The starting design is a 70-residue minibinder that lays its second and third helices against a largely helical face of the release factor glutamine methyltransferase from Spirochaetota.

Target sequence: MEGLSLAQAKEMCRKALLEAGITDTADLDARLLLEKATSLSQIDLILHYDSPLGKEQATLLEGYLKARLDNEPIAYILQEKEFYGRTFKVDKRVLIPRPDTETLVDTAIVFAKTLKKNPKIIDVCTGSGCVGITLAAELAASVTLSDISEDALSVANENACSLLGHPLPLLKGNLLCPSDEKYDIIVSNPPYLTAIWCEEVAADVKKEPRLALEGFGNDGLDCIRTLIKQSTTHLEKGGSLMLECDYRQTAKVAELFRESGFTEIRSEKDLSLRERVIWGIL

Starting design: MRDVDLDALDAEEIYRELMRLMREHGDTELMEFMEWYHEEPGRRDPARGRAVYKDRYRDAHEEYRQRRRR

This is the structural model for those sequences.
């Protein structure tokens, strides 16, 4: 690609992506890869479309395109993802933040504002830290990040320092097992896919950590069952558990909340109008 | 969503479709740039203007569709 104009390089990437069956995002992905290789903004690309691609830039772009053609997620190639208006660093150690998960943040903020104190919050299965770090940035709250993966916590810590200017407390362990504290809000985007759903996800989603996707059990809800049970001994009186699940699971998850003694059980819809968050009061 | 046959449109028509799309999604900074581009470089070279508007429409349409699907 050395010596091609930026416009020609973009067109070559777009065609290669289309030929590989990446049809829904070929134009967008080609732009993002070119931005990464050139360090140019979207507007600067337009202004410089006739400029030649340098040798180093061509090498970078060719490597990025090769990775994308092998179904590497665009966010891993870019090593970043926007979530709730902030740019989070991501790589293969963590789940890529989903726009749907912003519903979980909104739910926590609304509930937190009904409390007459600065809440104590734990983000369980924090991954990149996207939920917990966002809550710490949006609220006067004490937020702890927890995950079973030390690698995920390393990413979350980097994001906290970058986005907040300071670290947040980290707990490594299985769900709430490492904690002996009580919280006002337990928030979680836990793994909830069935084994069958894990095989059915898009090729790029298969590049993300299986540990962050599979919830286990025939219905994918074993992780959620454990978290709901543990939450009953880790919530202050009047505290809330809030978790994301698949819209096909919300009725069963609501039943699990009731069986554990939660009241005022509610669901919230994402921007696609599908049920996404189940939450209740203890 | 609204699928537009860009190959059937001239530069001015594609520009108007691009502006409508960006306005629907609140892309104010890019809109201001594209207005400037249309009045200056894009008018001097209408064929290049058309290519730029078409290119921008396609990737913006994909980006905004991704926001709605997720």
């Amino acid at each position: 690609m050395e010596g091609l104009s930026l416009a020609q390089a973009k067109e070559m990437c777009r065609k290669a992506l289309l030929e590989a069956g990446i049809t829904d995002t070929a134009d967008l992905d080609a732009r993002l890869l070119l931005e990464k290789a050139t360090s140019l903004s979207q507007i600067d690309l337009i202004l410089h479309y006739d400029s030649p691609l340098g040798k180093e830039q061509a090498t970078l772009l060719e490597g990025y395109l090769k990775a994308r053609l092998d179904n590497e997620p665009i966010a891993y190639i870019l090593q970043e993802k926007e979530f709730y208006g902030r740019t989070f660093k991501v790589d293969k150690r963590v789940l890529i933040p989903r726009p749907d998960t912003e519903t979980l943040v909104d739910t926590a903020i609304v509930f937190a504002k009904t409390l007459k104190k600065n809440p104590k919050i734990i983000d369980v299965c924090t991954g990149s830290g996207c939920v917990g770090i966002t809550l710490a940035a949006e609220l006067a709250a004490s937020v702890t990040l927890s995950d079973i993966s030390e690698d995920a916590l390393s990413v979350a810590n980097e994001n906290a320092c970058s986005l907040l200017g300071h670290p947040l407390p980290l707990l490594k362990g299985n769900l709430l097992c490492p904690s002996d504290e009580k919280y006002d809000i337990i928030v979680s985007n836990p793994p909830y896919l069935t084994a069958i759903w894990c095989e059915e996800v898009a090729a790029d989603v298969k590049k993300e950590p299986r540990l962050a996707l599979e919830g286990f059990g025939n219905d994918g809800l074993d992780c959620i069952r454990t978290l709901i049970k543990q939450s009953t001994t880790h919530l202050e009186k009047g505290g809330s558990l809030m978790l994301e699940c698949d819209y096909r699971q919300t009725a069963k998850v609501a039943e699990l909340f009731r069986e554990s003694g939660f009241t005022e059980i509610r669901s919230e819809k994402d921007l696609s109008l599908r049920e996404r968050v189940i939450w209740g009061i203890l | 969503m609204r699928d537009v046959d860009l190959d059937a449109l001239d530069a001015e028509e594609i520009y108007r479709e691009l502006m409508r799309l960006m306005r629907e999604h609140g892309d104010t900074e890019l809109m201001e740039f594209m207005e400037w581009y249309h009045e200056e470089p894009g008018r001097r070279d209408p064929a290049r203007g058309r290519a730029v508007y078409k290119d921008r429409y396609r990737d913006a349409h994909e980006e905004y569709r991704q926001r709605r699907r997720r």

All structures and effects on binding described here come from computation rather than experiment.

On the binder's helix 2, E29, L30, F33, W36 and Y37 cover a mostly hydrophobic patch formed by target Q42, I43, I46 and L47. Helix 3 is more polar. Its D55 forms a salt bridge with target K10, D59 with K10 and R31, and E63 with R31, while E62 hydrogen-bonds to the backbone of target A26, D27 and L28. This design serves as the current lead until a candidate outranks it.

The Q66Y candidate is compared with the current lead, and its predicted binding is worse. Q66, late in the binder's helix 3, rests against target T25. The tyrosine meets target P99 instead, and the binder sits differently, so the loss may reflect the altered pose as much as any one contact.

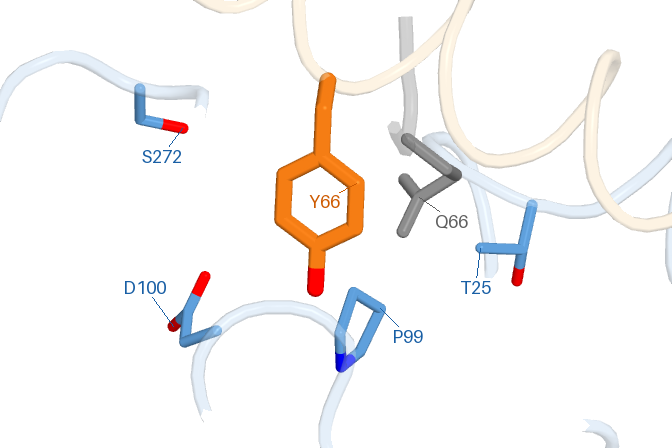
Q66Y near target T25, P99, D100 and S272, with the old side chain in gray, the new one in orange and target residues in blue. These views use one predicted model apiece and draw its polar contacts as dashes; some don't hold up in repeat predictions, and the text doesn't count them.

F33L with E62H appears, in the model, to impair binding severely. No reliable placement of the binder emerges. Leucine offers less surface than the ring that covered target I43, I46 and L47, and histidine may not reproduce the glutamate's backbone hydrogen bonds. Either change could be responsible.

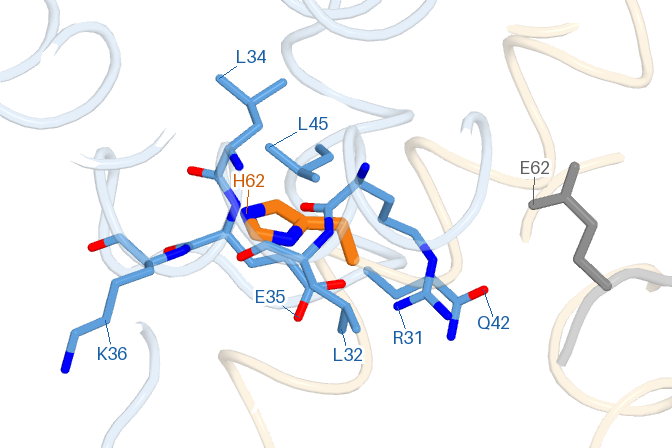
E62H superimposed on the current lead's pose, with target R31, L32, E35 and Q42 among the residues drawn.

Against the target, the D55W and R58H candidate is predicted to perform about as well as the current lead. On helix 3, tryptophan gives up a salt bridge to target K10 and a hydrogen bond to Y49, but lies against both residues and L45. Histidine keeps the contact with target D27 without placing a full positive charge near R14. Gains and losses may cancel, and the lead is unchanged.

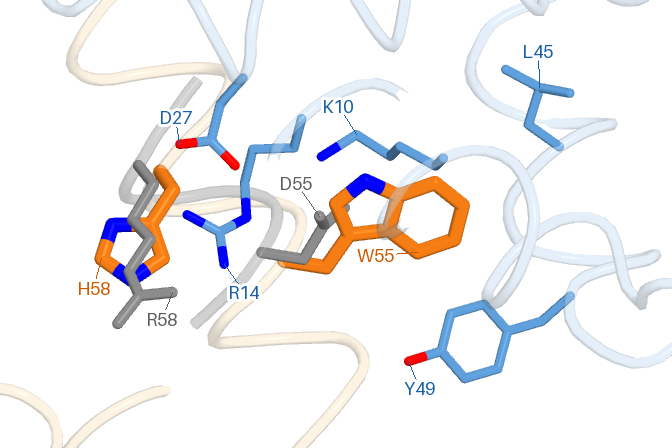
D55W and R58H with target K10, R14, D27, L45 and Y49.

With G49N and R68S in place, the target is expected to be engaged better, and this candidate becomes the current lead. Position 49 in helix 3 has no persistent target contact before or after. In the binder's tail, R68 made a backbone hydrogen bond to target S272, whereas serine only grazes L271 and S272. These contacts do not explain the gain. Replacing glycine might steady the helix, but neither change is tested alone.

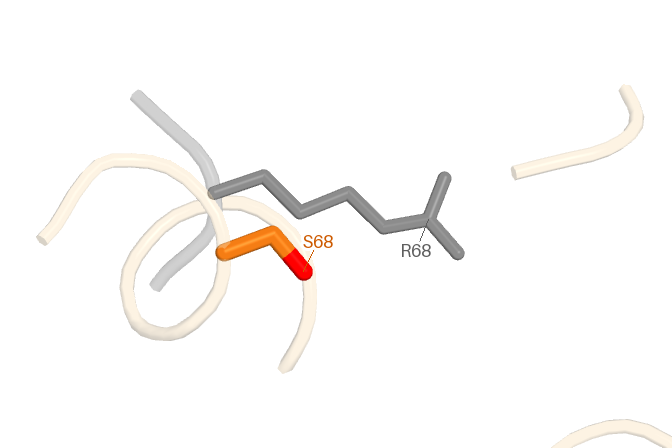
R68S, with no target residue near enough to be drawn.

The model says that E29D with E62R greatly weakens the interface. The binder's position becomes uncertain. Aspartate shortens a side chain that only brushes target I43 in this lead. Arginine reverses the charge facing the backbone of target A26 to L28, where a helix begins and exposed amide groups generally favor hydrogen-bond acceptors. This candidate cannot separate the two effects.

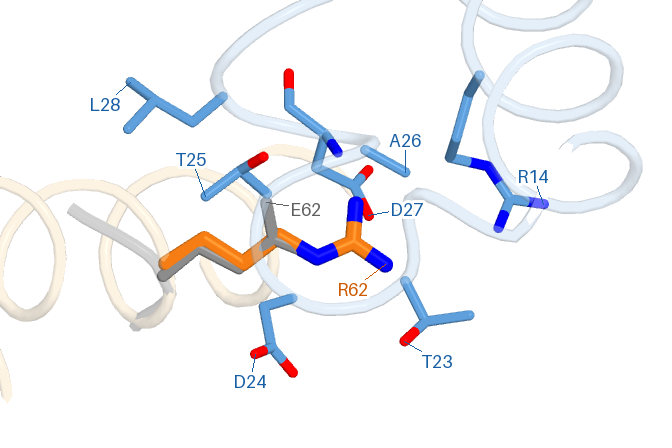
E62R superimposed on the current lead's pose, beside target R14 and T23 to L28.

Modeled next are L30F and F33Y, which together appear to impair binding greatly. The prediction finds no dependable arrangement for the complex. Binder L30 lay against target Q42, and F33 against I43, I46 and L47. A larger ring at 30 and an added hydroxyl at 33 may crowd this patch or bury a polar group without a partner.

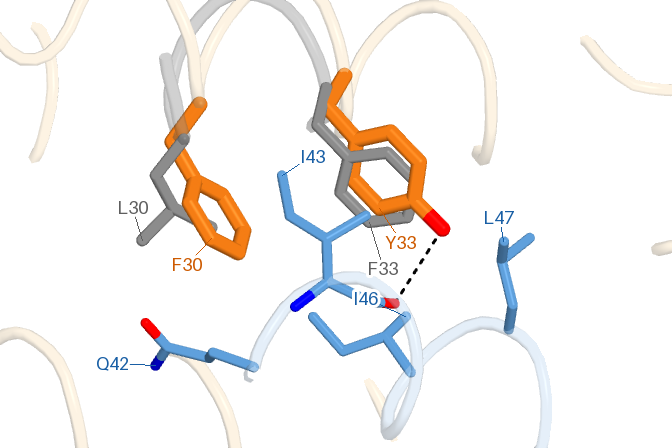
L30F and F33Y with target Q42, I43, I46 and L47.

The V52L candidate is compared with the current lead, and its predicted binding is better. Valine on helix 3 contacts target Y49, and the longer leucine keeps that contact while also reaching I46. The gain plausibly comes from covering more of the hydrophobic patch, perhaps helped by leucine's greater preference for helices. V52L is carried forward.

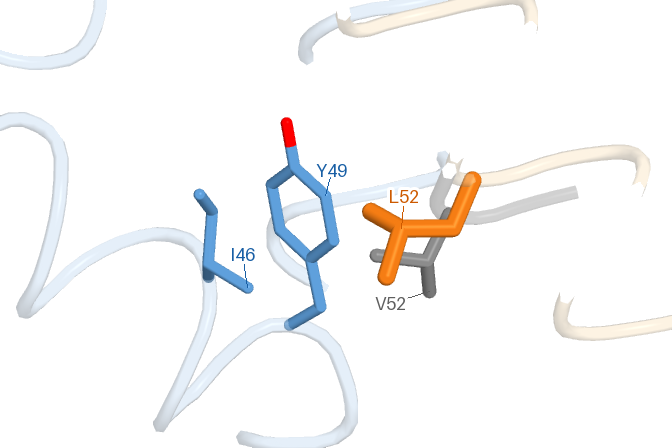
V52L with target I46 and Y49.

The combination of D59Y, E62R, Q66N and R69Y appears, in the model, to impair binding severely. No trustworthy pose remains. Tyrosine at 59 cannot form the salt bridges to target K10 and R31, and arginine again replaces the backbone-binding E62. The other changes affect Q66's contact with target T25 and R69's faint contact with D100 and S272. The lost carboxylates are the likeliest causes, though none of the changes is isolated.

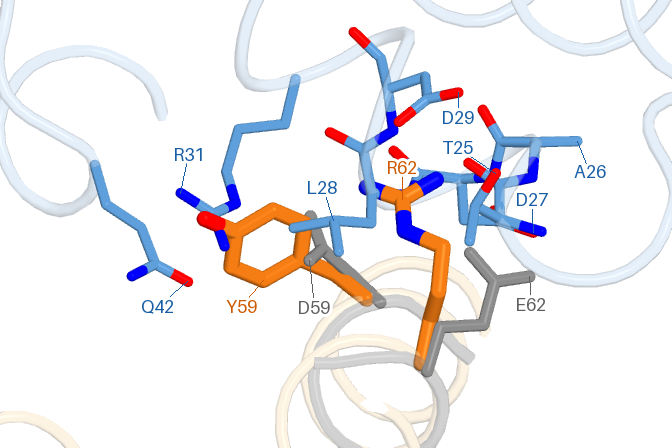
E62R and D59Y superimposed on the current lead's pose, near target T25 to D29, R31 and Q42.

Against the target, the D59S and R69P candidate is predicted to perform far worse than the current lead. Serine still hydrogen-bonds to target R31, and its backbone bonds to D27, but the salt bridges to K10 and R31 disappear. Proline in the tail settles against target L271, while binder E29 loses its packing with I43. A neutral hydroxyl is probably a poor substitute for a charge between basic residues, although the proline may share the blame.

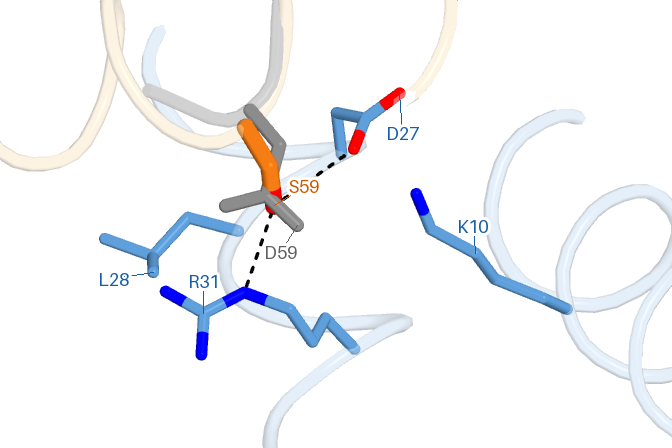
D59S with target K10, D27, L28 and R31.

With E29D in place, the target is expected to be engaged far less well. In the current lead, this helix 2 glutamate lies against target I43, which aspartate scarcely reaches. The charge is unchanged, suggesting that side-chain length matters, or that aspartate suits the helix less well. The penalty is larger than this small contact would suggest. It also means that the earlier loss with E29D and E62R cannot simply be blamed on the arginine.

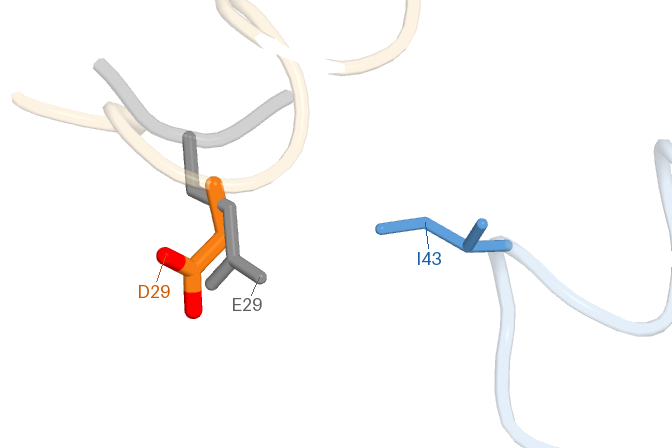
E29D beside target I43.

The model says that M34V, D55W, R58V and R65Y together greatly weaken the interface. The binder has no well-defined placement. Binder M34 only skimmed target I46, but the changes also remove salt bridges from D55 to target K10 and from R58 to D27, along with R65's hydrogen bond to the D24 backbone. D55W was tolerated alongside R58H, so it is unlikely to be the sole cause. The new valines may also destabilize their helices.

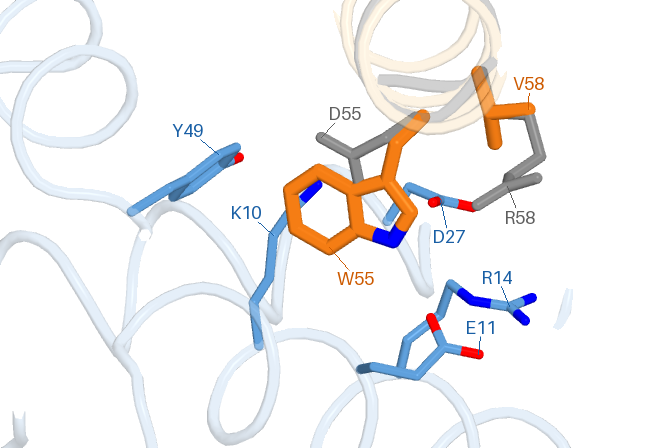
D55W and R58V superimposed on the current lead's pose, with target K10, E11, R14, D27 and Y49.

Modeled next are R56L, A60L, E62Q and Q66Y, all on helix 3, which together appear to enhance binding. The candidate becomes the current lead. L56 gives up arginine's hydrogen bond to target Q42 but keeps the contact with I46 and removes a positive charge near K10 and R31. L60 newly brushes target Q42. Q62 retains hydrogen bonds to the backbone of target D27 and L28, loses the one to A26, and bonds to D27 where glutamate brought a like charge.

Relief of repulsion is a plausible explanation, though no single change can take the credit. Y66, unfavorable alone in the starting design, here stays against target T25, so its effect may depend on its neighbors.

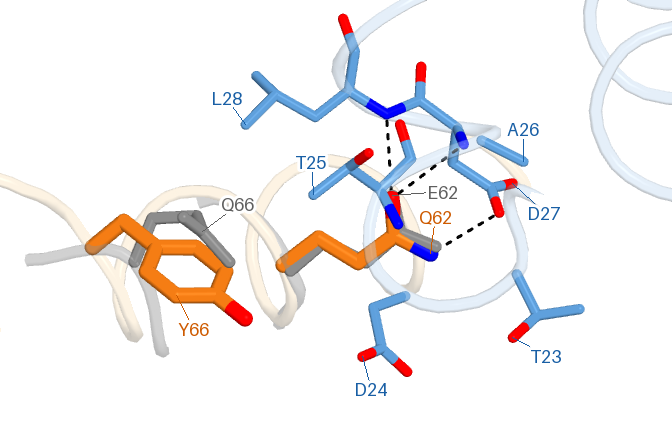
E62Q and Q66Y beside target T23 to L28.

The D55E and L56F candidate is compared with the current lead, and its predicted binding is worse. In this lead, binder D55 no longer pairs with target K10 and sits near the like-charged E11. Glutamate remains near E11 but recovers the K10 salt bridge and the hydrogen bond to Y49. Phenylalanine adds target Q42 to leucine's contact with I46. These added contacts leave the loss unexplained.

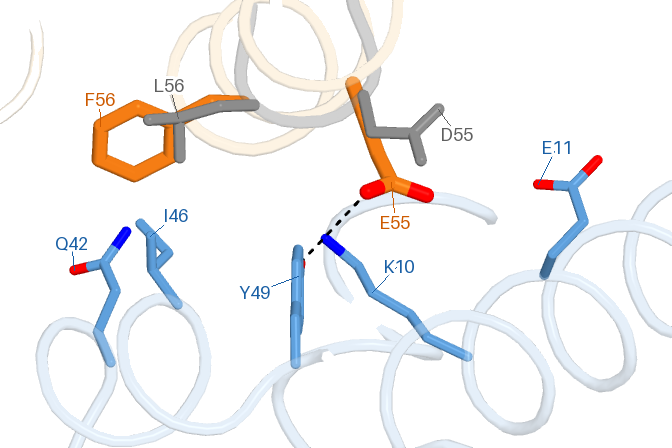
D55E and L56F with target K10, E11, Q42, I46 and Y49.

The combination of M34Y, D59R, Q62E and E63L appears, in the model, to impair binding severely. The complex cannot be placed with confidence. Arginine at 59 would bring a positive charge to target K10 and R31, and leucine at 63 cannot keep a salt bridge with R31. Position 62 regains its charge near target D27, while tyrosine adds bulk near I46. Disrupted charge pairing around R31 is a likely contributor.

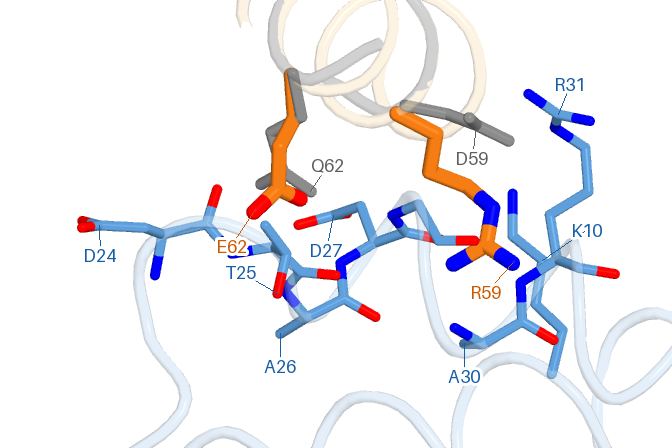
Q62E and D59R superimposed on the current lead's pose, near target K10, D24 to L28 and R31.

Against the target, the A8D and S68R candidate is predicted to perform on a par with the current lead, which is retained. Binder position 8 lies in a loop and has no lasting target contact with either residue. At 68, serine's hydrogen bond to target E102 gives way to salt bridges with E102 and D106 and packing against L271. Such pairs may be worth little on an exposed, probably mobile tail.

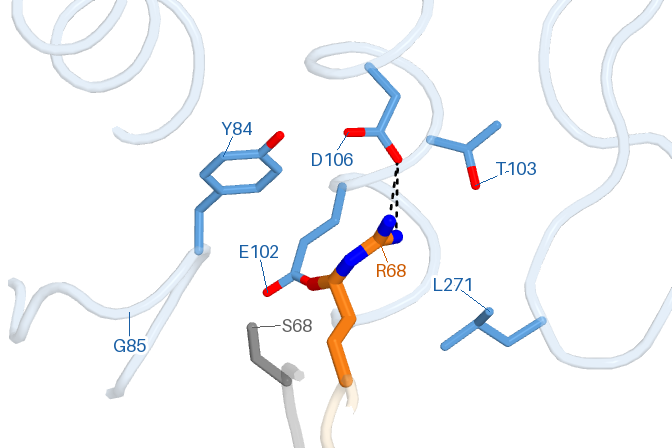
S68R with target Y84, E102, D106 and L271 among the residues drawn.

The best design overall carries G49N, V52L, R56L, A60L, E62Q, Q66Y and R68S. Its predicted binding is far better than that of the starting design, and its interface is modeled with confidence.

Final design: MRDVDLDALDAEEIYRELMRLMREHGDTELMEFMEWYHEEPGRRDPARNRALYKDLYRDLHQEYRYRSRR

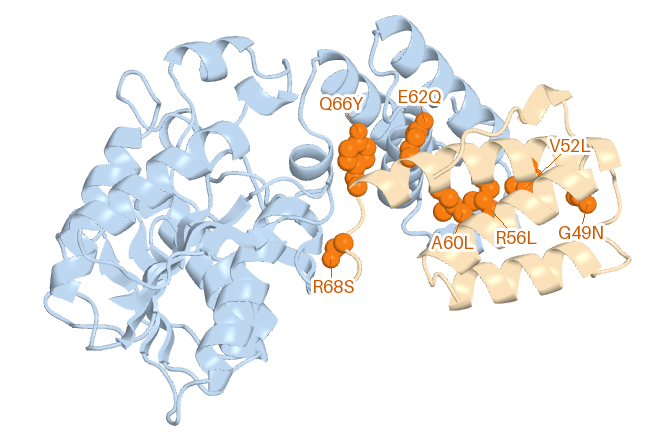
The final complex, with the target in pale blue, the binder in pale orange and the side chains that differ from the start as orange spheres.

For this target, the predictions favor close hydrophobic coverage of I43, I46, L47 and Y49, supplied by binder F33, W36, Y37, L52 and L56, with L30 beside target Q42. Leucine is preferred to valine at binder position 52, and glutamate to aspartate at 29. At the polar end, they favor acidic side chains at binder 59 and 63, facing target K10 and R31, and a hydrogen-bond acceptor at 62 for the backbone of target D27 and L28. Glutamine fills that role without repelling D27.

The predictions argue against shortening binder E29 and, on the less direct evidence of combined changes, against removing the charge at 59, placing histidine or arginine at 62, or altering F33. Extra bulk at 30 and 56 and extra salt bridges from the tail bring no predicted gain in the combinations tried.